# An antibody Fv against holo-[acyl-carrier-protein] synthase

The starting design is an antibody Fv whose heavy chain (HC) and light chain (LC) sit against a mostly helical face of holo-[acyl-carrier-protein] synthase from Gammaproteobacteria.

Target: MIYGTGVDLTTISRIRRAHERFGERFARRFLHAEEWLQYTRHNRPERFLAKRFAVKEAAVKALGTGERQGVLLSDFYVIHDALGRPELHADGEAACLCRRHGIDALHVSLSDEGDTVAAFVILECR

Starting design: VH: QVQLQESGPGLVKPSETLSLTCTVSGFSVRNTLLHWVRQAPGKGLEWLGVIFTFKIEEYNTPFTSRLTISVDTSKNQFSLKLSSVTAADTAVYYCARDDDEYLDHWGQGTLVTVSS VL: EIVLTQSPDFQSVTPKEKVTITCRASQSVSSKLHWYQQKPDQSPKLLIKHASTLESGIPSRFSGSGSGTDFTLTINSLEAEDAATYYCQQSYFIKSTFGQGTKLEIK

The predicted pose of the binder on its target:
Amino acid sequence: MIYGTGVDLTTISRIRRAHERFGERFARRFLHAEEWLQYTRHNRPERFLAKRFAVKEAAVKALGTGERQGVLLSDFYVIHDALGRPELHADGEAACLCRRHGIDALHVSLSDEGDTVAAFVILECR
Amino acid sequence: QVQLQESGPGLVKPSETLSLTCTVSGFSVRNTLLHWVRQAPGKGLEWLGVIFTFKIEEYNTPFTSRLTISVDTSKNQFSLKLSSVTAADTAVYYCARDDDEYLDHWGQGTLVTVSS
Amino acid sequence: EIVLTQSPDFQSVTPKEKVTITCRASQSVSSKLHWYQQKPDQSPKLLIKHASTLESGIPSRFSGSGSGTDFTLTINSLEAEDAATYYCQQSYFIKSTFGQGTKLEIK
Repeated sequence: MIYGTGVDLTTISRIRRAHERFGERFARRFLHAEEWLQYTRHNRPERFLAKRFAVKEAAVKALGTGERQGVLLSDFYVIHDALGRPELHADGEAACLCRRHGIDALHVSLSDEGDTVAAFVILECR
Repeated sequence: QVQLQESGPGLVKPSETLSLTCTVSGFSVRNTLLHWVRQAPGKGLEWLGVIFTFKIEEYNTPFTSRLTISVDTSKNQFSLKLSSVTAADTAVYYCARDDDEYLDHWGQGTLVTVSS
Repeated sequence: EIVLTQSPDFQSVTPKEKVTITCRASQSVSSKLHWYQQKPDQSPKLLIKHASTLESGIPSRFSGSGSGTDFTLTINSLEAEDAATYYCQQSYFIKSTFGQGTKLEIK
């Protein structure tokens, strides 16, 4: 059963400008610890950050909470499977809400074109 | 068309909290740098702070203990709260959009008077 | 924290003349300086971005120049509608600042 869905469009150049203005504080406000090493090693950090930002915004929308229920963008993180596909995971308050609502699978898809990143998240419950 | 509009009480009592909302249209408050600027009567422009989406923000140094800027993406709004106000906080308050470091669109401004 | 000092504070000027307004930054802001016009009871309006780039829809009689610490706004042939207060703003540092303003009046 689908608990919720979320979609987000993020502009890479706006993420770049925010990263330039705020420095690493920008990344620290929404990256999970699991993602930090990838960020620091990435050749194109603005594209990395834009993709992570879009996924996390989509995940928050799918959960239906926004910024009002203690869920942080940094509660979510992305790792990649053996085929290089993104896997979405939740920690902290986001994980608590997922357990509370019986959400047991998180699905993510990403695409980018030019200056735009699109992310789509489905939250499933059994 | 890009538009910004400030709203809130025009009169606030000393020591209370000044609270304003900027409602925007023609663009999303998400992924946009948004500023608050104020102007005391007969005075110049004073920059208050900037926010990018969730709580990624920076404030003018004298205001760091009293000022909070926030974003509500579901309402396409961003807000200012200034605590412990005095008569010195009487001003016209503007919200403005940042486009590549300059403020390309401004609200019409709202006068807030701090008085008993 | 960057102080922007404008000169003059006030100037009364004859139409058709050239007007020069300066903005001096207390330390280098590169080319990250922007100019705004504010008429009485109106919001500020962007004129010049990144020291010298004219904003779309702004008359060509306005121009900007400078970099580092010294910047100039020029109005080449002043018109009556240019009576306003002019502000510079730096964006080189995340904590932005405005100059104190220059008020122009037309005779």

Numbering is sequential along each chain, and binder residues always carry HC or LC. CDR-H2 covers target F22 and F26, while acidic HC side chains pair with target R21, R25 and R29. All structures and binding changes here are computed predictions, not measurements. Each mutant is compared with its parent, the best design so far.

## The charged rim and the aromatic patch

Mutant 1 combines HC R30→N and HC D98→I. HC R30 forms a salt bridge with target D8 and a hydrogen bond to the backbone of target L9, while HC D98 pairs with target R21. Does the combination improve predicted binding, or is it a liability?

Prediction: It's a liability. The mutant cannot be placed reliably on the target. Lost charge pairing is a plausible cause, but neither mutation is tested alone.

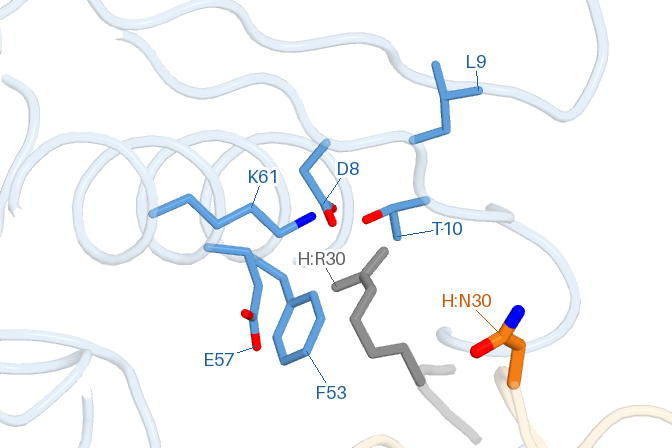
HC R30→N near target D8, L9 and K61, with the old side chain gray, the new one orange and target residues blue. Here and below, any dashes link polar atoms that lie close in one sampled model; the text follows the consensus of the predictions, so the two can differ.

Mutant 2 carries HC K55→V. The lysine's backbone hydrogen-bonds to target R29. True or false: the mutant is expected to bind less well than the parent.

Prediction: False; it binds better in the model and becomes the parent. Valine keeps the backbone bond and nestles against target F26, R29 and F53, although HC R30 loses its bond to target L9. A compact hydrophobic group probably suits these aromatic rings better than a charged one.

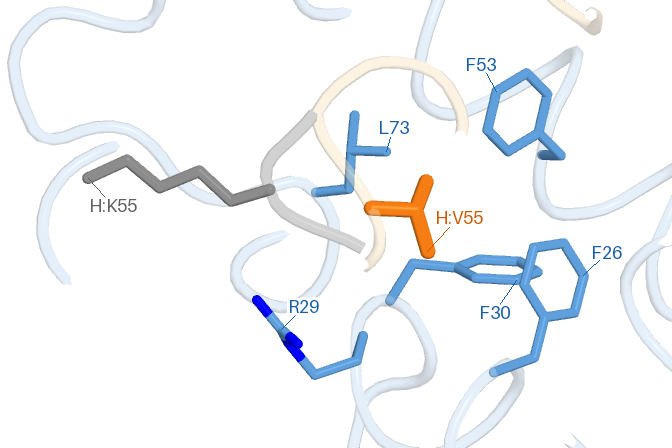
HC K55→V beside target F26, R29 and F53, with the old binder laid onto the new pose.

Mutant 3 combines HC I56→F and HC E58→Y. The isoleucine rests on target F22, R25, F26 and R29, and the glutamate pairs with target R25. Will the modelled binding be less tight?

Prediction: Yes, far less tight, and no dependable pose emerges. The rings may crowd the site, and tyrosine cannot replace a salt bridge, but these effects cannot be separated.

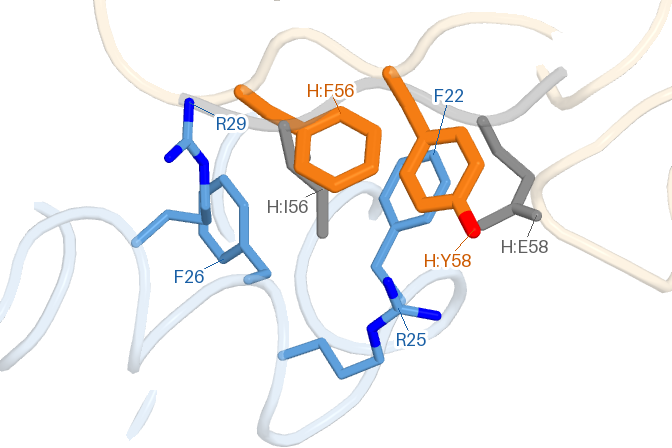
HC I56→F and HC E58→Y with target F22, R25, F26 and R29.

## CDR-H2 and the CDR3 loops

Mutant 4 combines HC F54→N and LC I94→A. In the parent, the phenylalanine lies against target R68 and the isoleucine against target R21 and F22. Do these mutations help predicted binding or hurt it?

Prediction: They help greatly, and both carry forward. HC N54 only grazes target E67, while the backbone of LC A94 hydrogen-bonds to target R21. Smaller side chains may let the loops settle closer, though neither mutation can claim the gain alone.

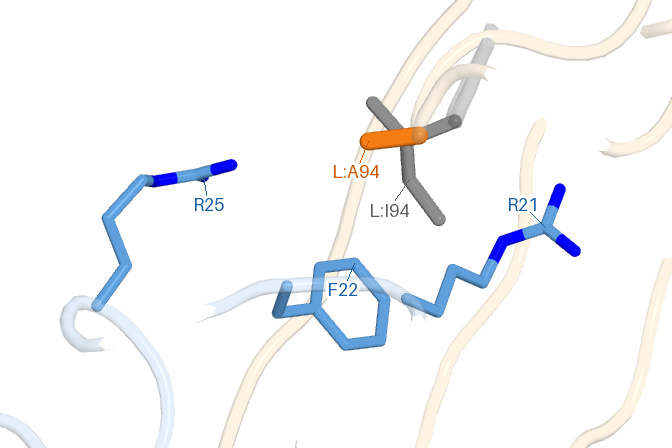
LC I94→A beside target R21, F22 and R25.

Mutant 5 carries HC I56→E, replacing the side chain that spans target F22, R25, F26 and R29. True or false: predicted binding falls below the parent's.

Prediction: True, it binds less well. Glutamate forms salt bridges with target R25 and R29 but no longer packs against F26. The charge pairing apparently fails to repay the lost hydrophobic contact.

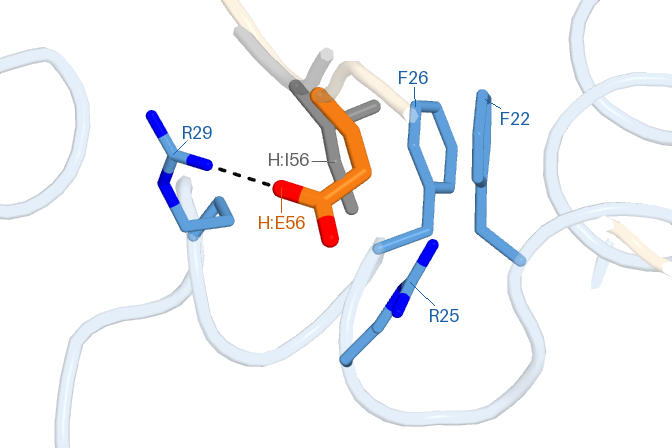
HC I56→E among target F22, R25, F26 and R29.

Mutant 6 carries HC I56→T, replacing the same isoleucine between the target's rings and arginines. Is the target expected to be bound less tightly?

Prediction: Yes, less tightly. Threonine reaches only target F22, which suggests that it is too small and polar to cover this patch.

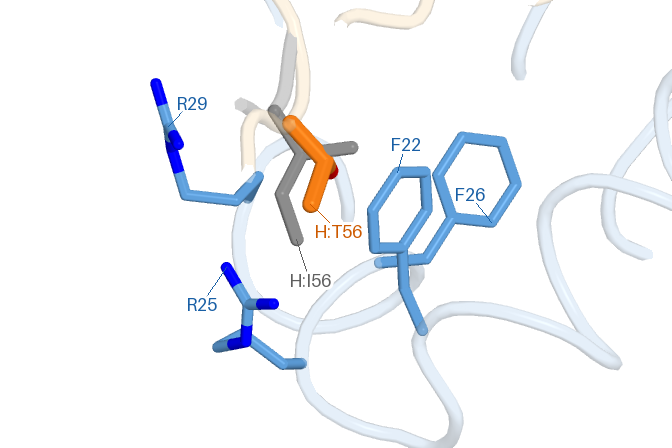
HC I56→T among target F22, R25, F26 and R29.

Mutant 7 carries HC E101→G. The glutamate sits near target E20, another negative charge. Does the mutation improve modelled binding, or is it a liability?

Prediction: It improves binding, giving the new parent. Glycine merely brushes target R21, but HC D99 gains a salt bridge with target R17, and LC F93 a backbone hydrogen bond to target R21. Relief of charge repulsion is a likely reason, perhaps aided by a more flexible loop.

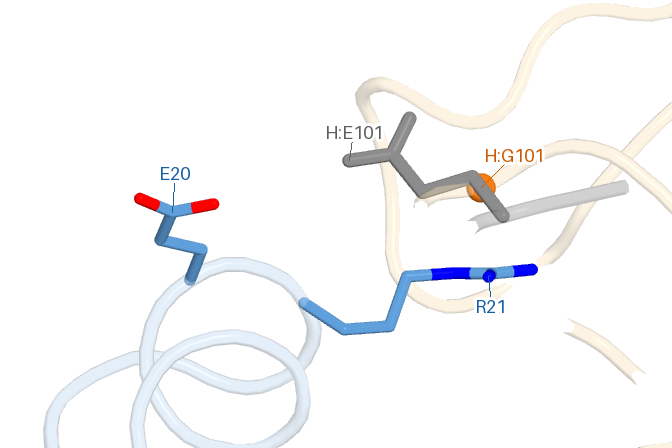
HC E101→G near target E20 and R21.

Mutant 8 carries HC T53→S. In the parent, the threonine makes no consistent contact with the target. True or false: the mutant is predicted to bind less well.

Prediction: False; it binds about as well, and the parent stays. Serine just skims target F53. This position seems to contribute little with either small hydroxyl side chain.

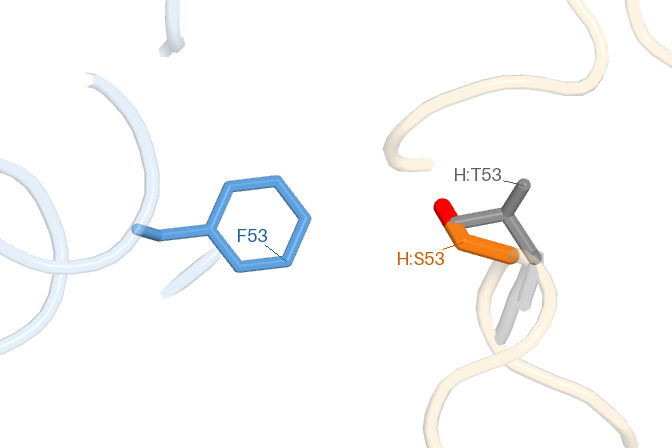
HC T53→S beside target F53.

## Around target F22

Mutant 9 combines HC L33→R and HC I56→T. The leucine lies against target R17 and F22, and the isoleucine against target F22, R25, F26 and R29. Will the target be held less tightly in the model?

Prediction: Yes, far less tightly, with no trustworthy pose. HC I56→T alone hurts an earlier parent, and an arginine near target R17 may add repulsion.

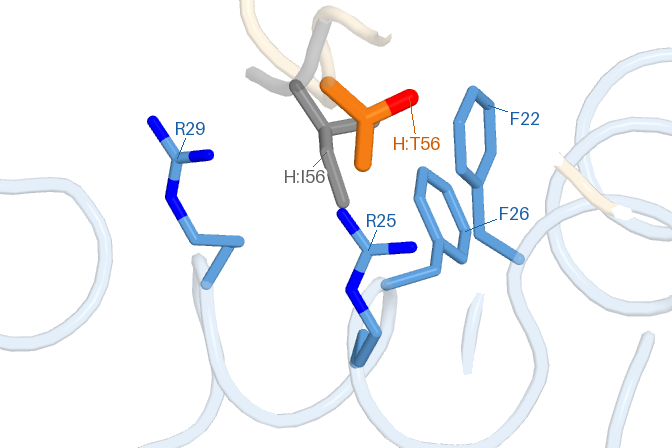
HC I56→T with target F22, R25, F26 and R29, the mutant laid onto the parent's pose.

Mutant 10 carries HC E57→D. The glutamate has only glancing contact with target F22, R25 and R29. Is shortening it a predicted gain or a liability?

Prediction: Neither; it's roughly neutral and is not kept. Aspartate lightly touches target F22 and R25. With the charge preserved, there is probably little to lose.

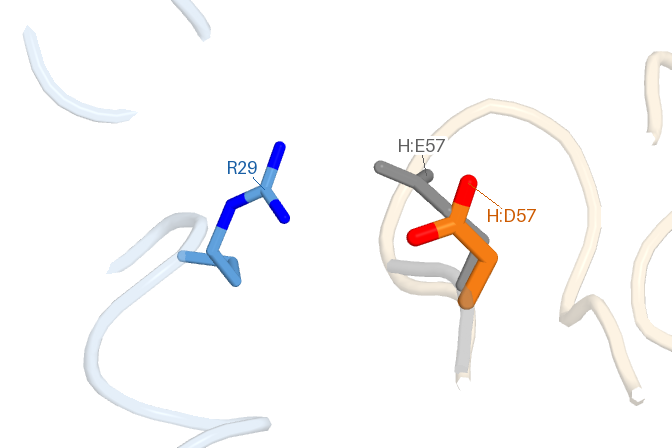
HC E57→D near target R29.

Mutant 11 carries HC F52→M. The ring fits against target I15, A18 and F26. True or false: the Fv no longer matches its parent in computed binding.

Prediction: True, it binds far less well. Methionine scarcely reaches target F53, the Fv shifts, and HC R30 loses its salt bridge with target D8. The rigid ring appears to anchor the pose in a way a flexible chain cannot.

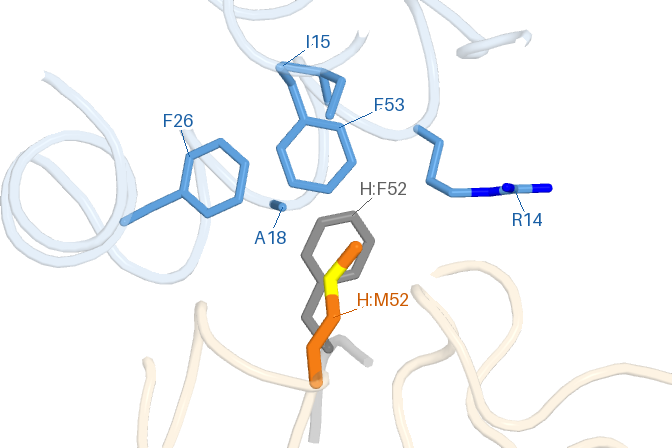
HC F52→M with target I15, A18, F26 and F53.

Mutant 12 carries LC A94→W. The alanine touches target F22, and its backbone hydrogen-bonds to target R21. Will predicted binding loosen?

Prediction: Yes, by a large margin. Tryptophan lies against target R21 and F22, but the backbone bonds from LC positions 93 and 94 to target R21 disappear. Its bulk probably holds the loop away.

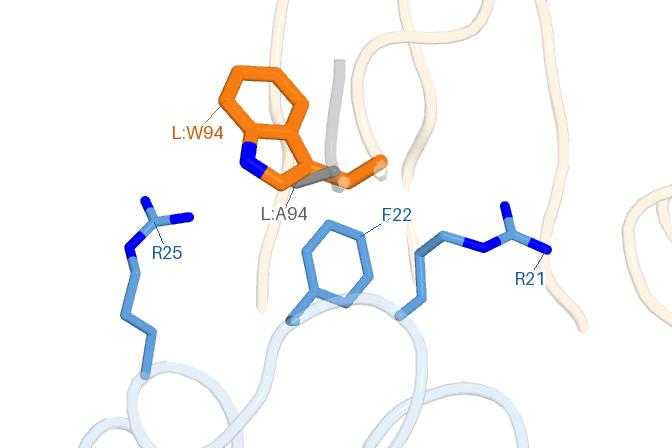
LC A94→W beside target R21, F22 and R25.

Mutant 13 carries LC A94→L, replacing the same alanine next to target R21 and F22. Does leucine improve expected binding, or is it a liability?

Prediction: It's a liability, though a smaller one than tryptophan. Leucine also contacts target R21 and F22 and forfeits the same backbone bonds. The trend suggests that close backbone approach matters more here than extra hydrophobic surface.

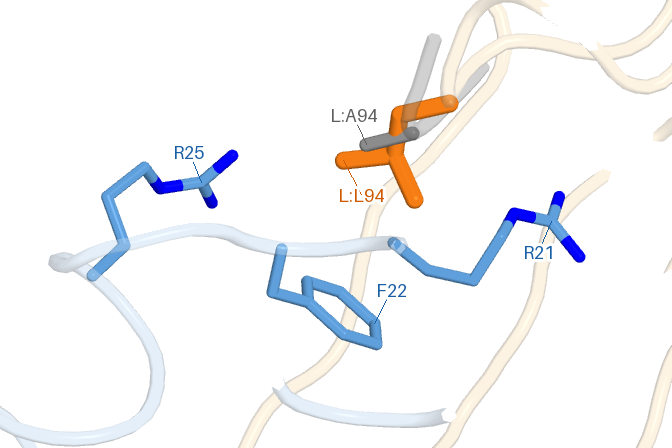
LC A94→L beside target R21, F22 and R25.

## From the target's strand to its helices

Mutant 14 combines HC R30→F and HC F52→M. The arginine bonds to target D8 and L9, and the parent's phenylalanine meets target I15, A18 and F26. True or false: modelled binding is weaker than the parent's.

Prediction: True, far weaker, and the pose is too uncertain to read contacts from. HC F52→M is already very damaging alone, so the cost of HC R30→F remains unknown.

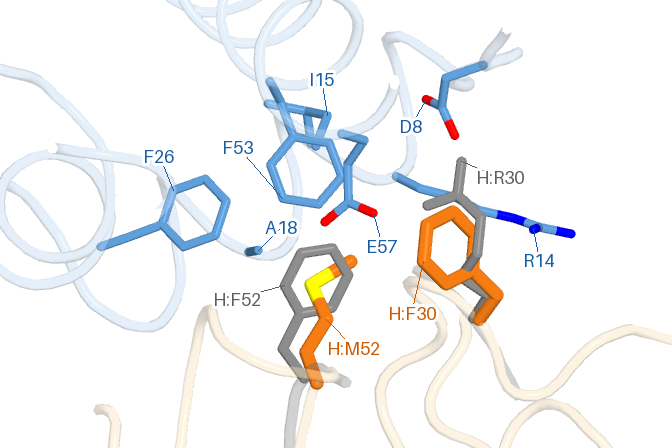
HC R30→F and HC F52→M near target D8, I15, A18 and F26, the mutant laid onto the parent's pose.

Mutant 15 carries HC V55→E. The valine sits against target F26 and F53, with a backbone hydrogen bond to target R29. Is the target predicted to be bound less tightly?

Prediction: Yes, less tightly. Glutamate keeps the backbone bond and contacts target F53 and L73, but leaves F26 and comes near target E57. Lost packing and charge repulsion probably both contribute.

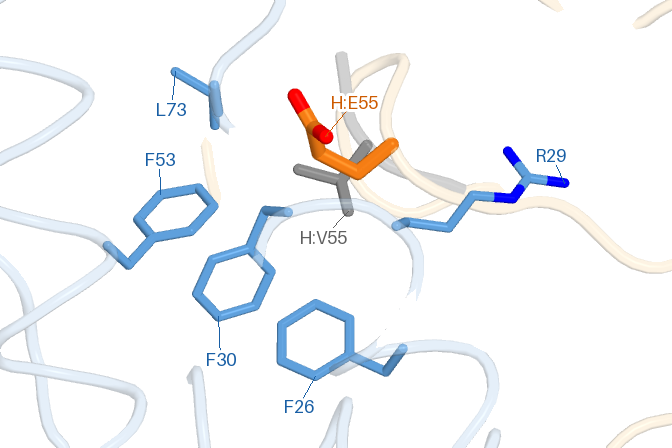
HC V55→E with target F26, R29, F53 and L73.

Mutant 16 combines HC E58→I and LC A94→T. The glutamate pairs with target R25, and the alanine meets target R21 and F22. Does the combination help predicted binding or harm it?

Prediction: It harms binding greatly. HC I58 trades the salt bridge for contact with target F22, while LC T94 retains alanine's contacts. The lost bridge is a plausible cause, but threonine's added bulk cannot be excluded.

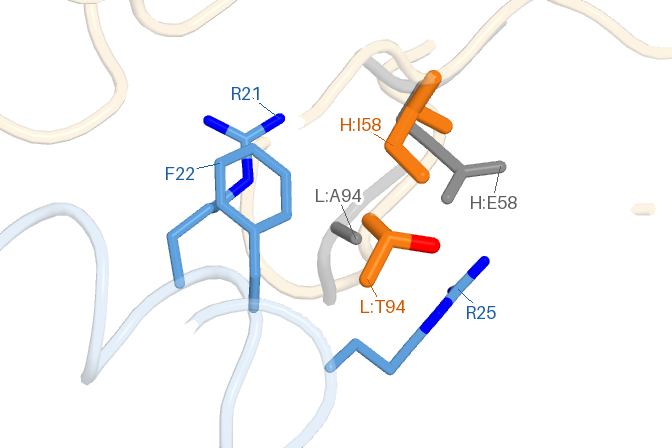
HC E58→I and LC A94→T with target R21, F22 and R25.

## The whole interface

Mutant 7 is the best design overall. It carries HC F54→N, HC K55→V, HC E101→G and LC I94→A, and is predicted to bind far better than the start, with a confidently modelled interface.

Final design: VH: QVQLQESGPGLVKPSETLSLTCTVSGFSVRNTLLHWVRQAPGKGLEWLGVIFTNVIEEYNTPFTSRLTISVDTSKNQFSLKLSSVTAADTAVYYCARDDDGYLDHWGQGTLVTVSS VL: EIVLTQSPDFQSVTPKEKVTITCRASQSVSSKLHWYQQKPDQSPKLLIKHASTLESGIPSRFSGSGSGTDFTLTINSLEAEDAATYYCQQSYFAKSTFGQGTKLEIK

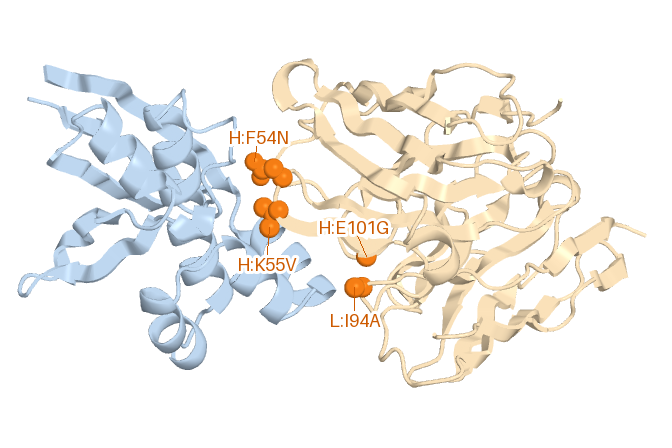
The final complex, with the target pale blue, the binder pale orange and side chains that differ from the start as orange spheres.

The predictions favor a hydrophobic core over target F22, F26 and their neighbors: phenylalanine at HC 52, valine at HC 55 and isoleucine at HC 56, flanked by HC L33 and HC V50. At LC 94 they favor a small alanine, which appears to let the backbone reach target R21.

Around that core, the favored design pairs HC R30 with target D8, HC E58 with target R25, HC D98 with target R21, and HC D99 and HC D100 with target R17, although no mutant isolates these pairs. HC 53 and HC 57 tolerate conservative mutations. The predictions argue against losing the ring at HC 52, charge at HC 55, polar side chains at HC 56, bulk at LC 94, and an acid at HC 101 beside target E20.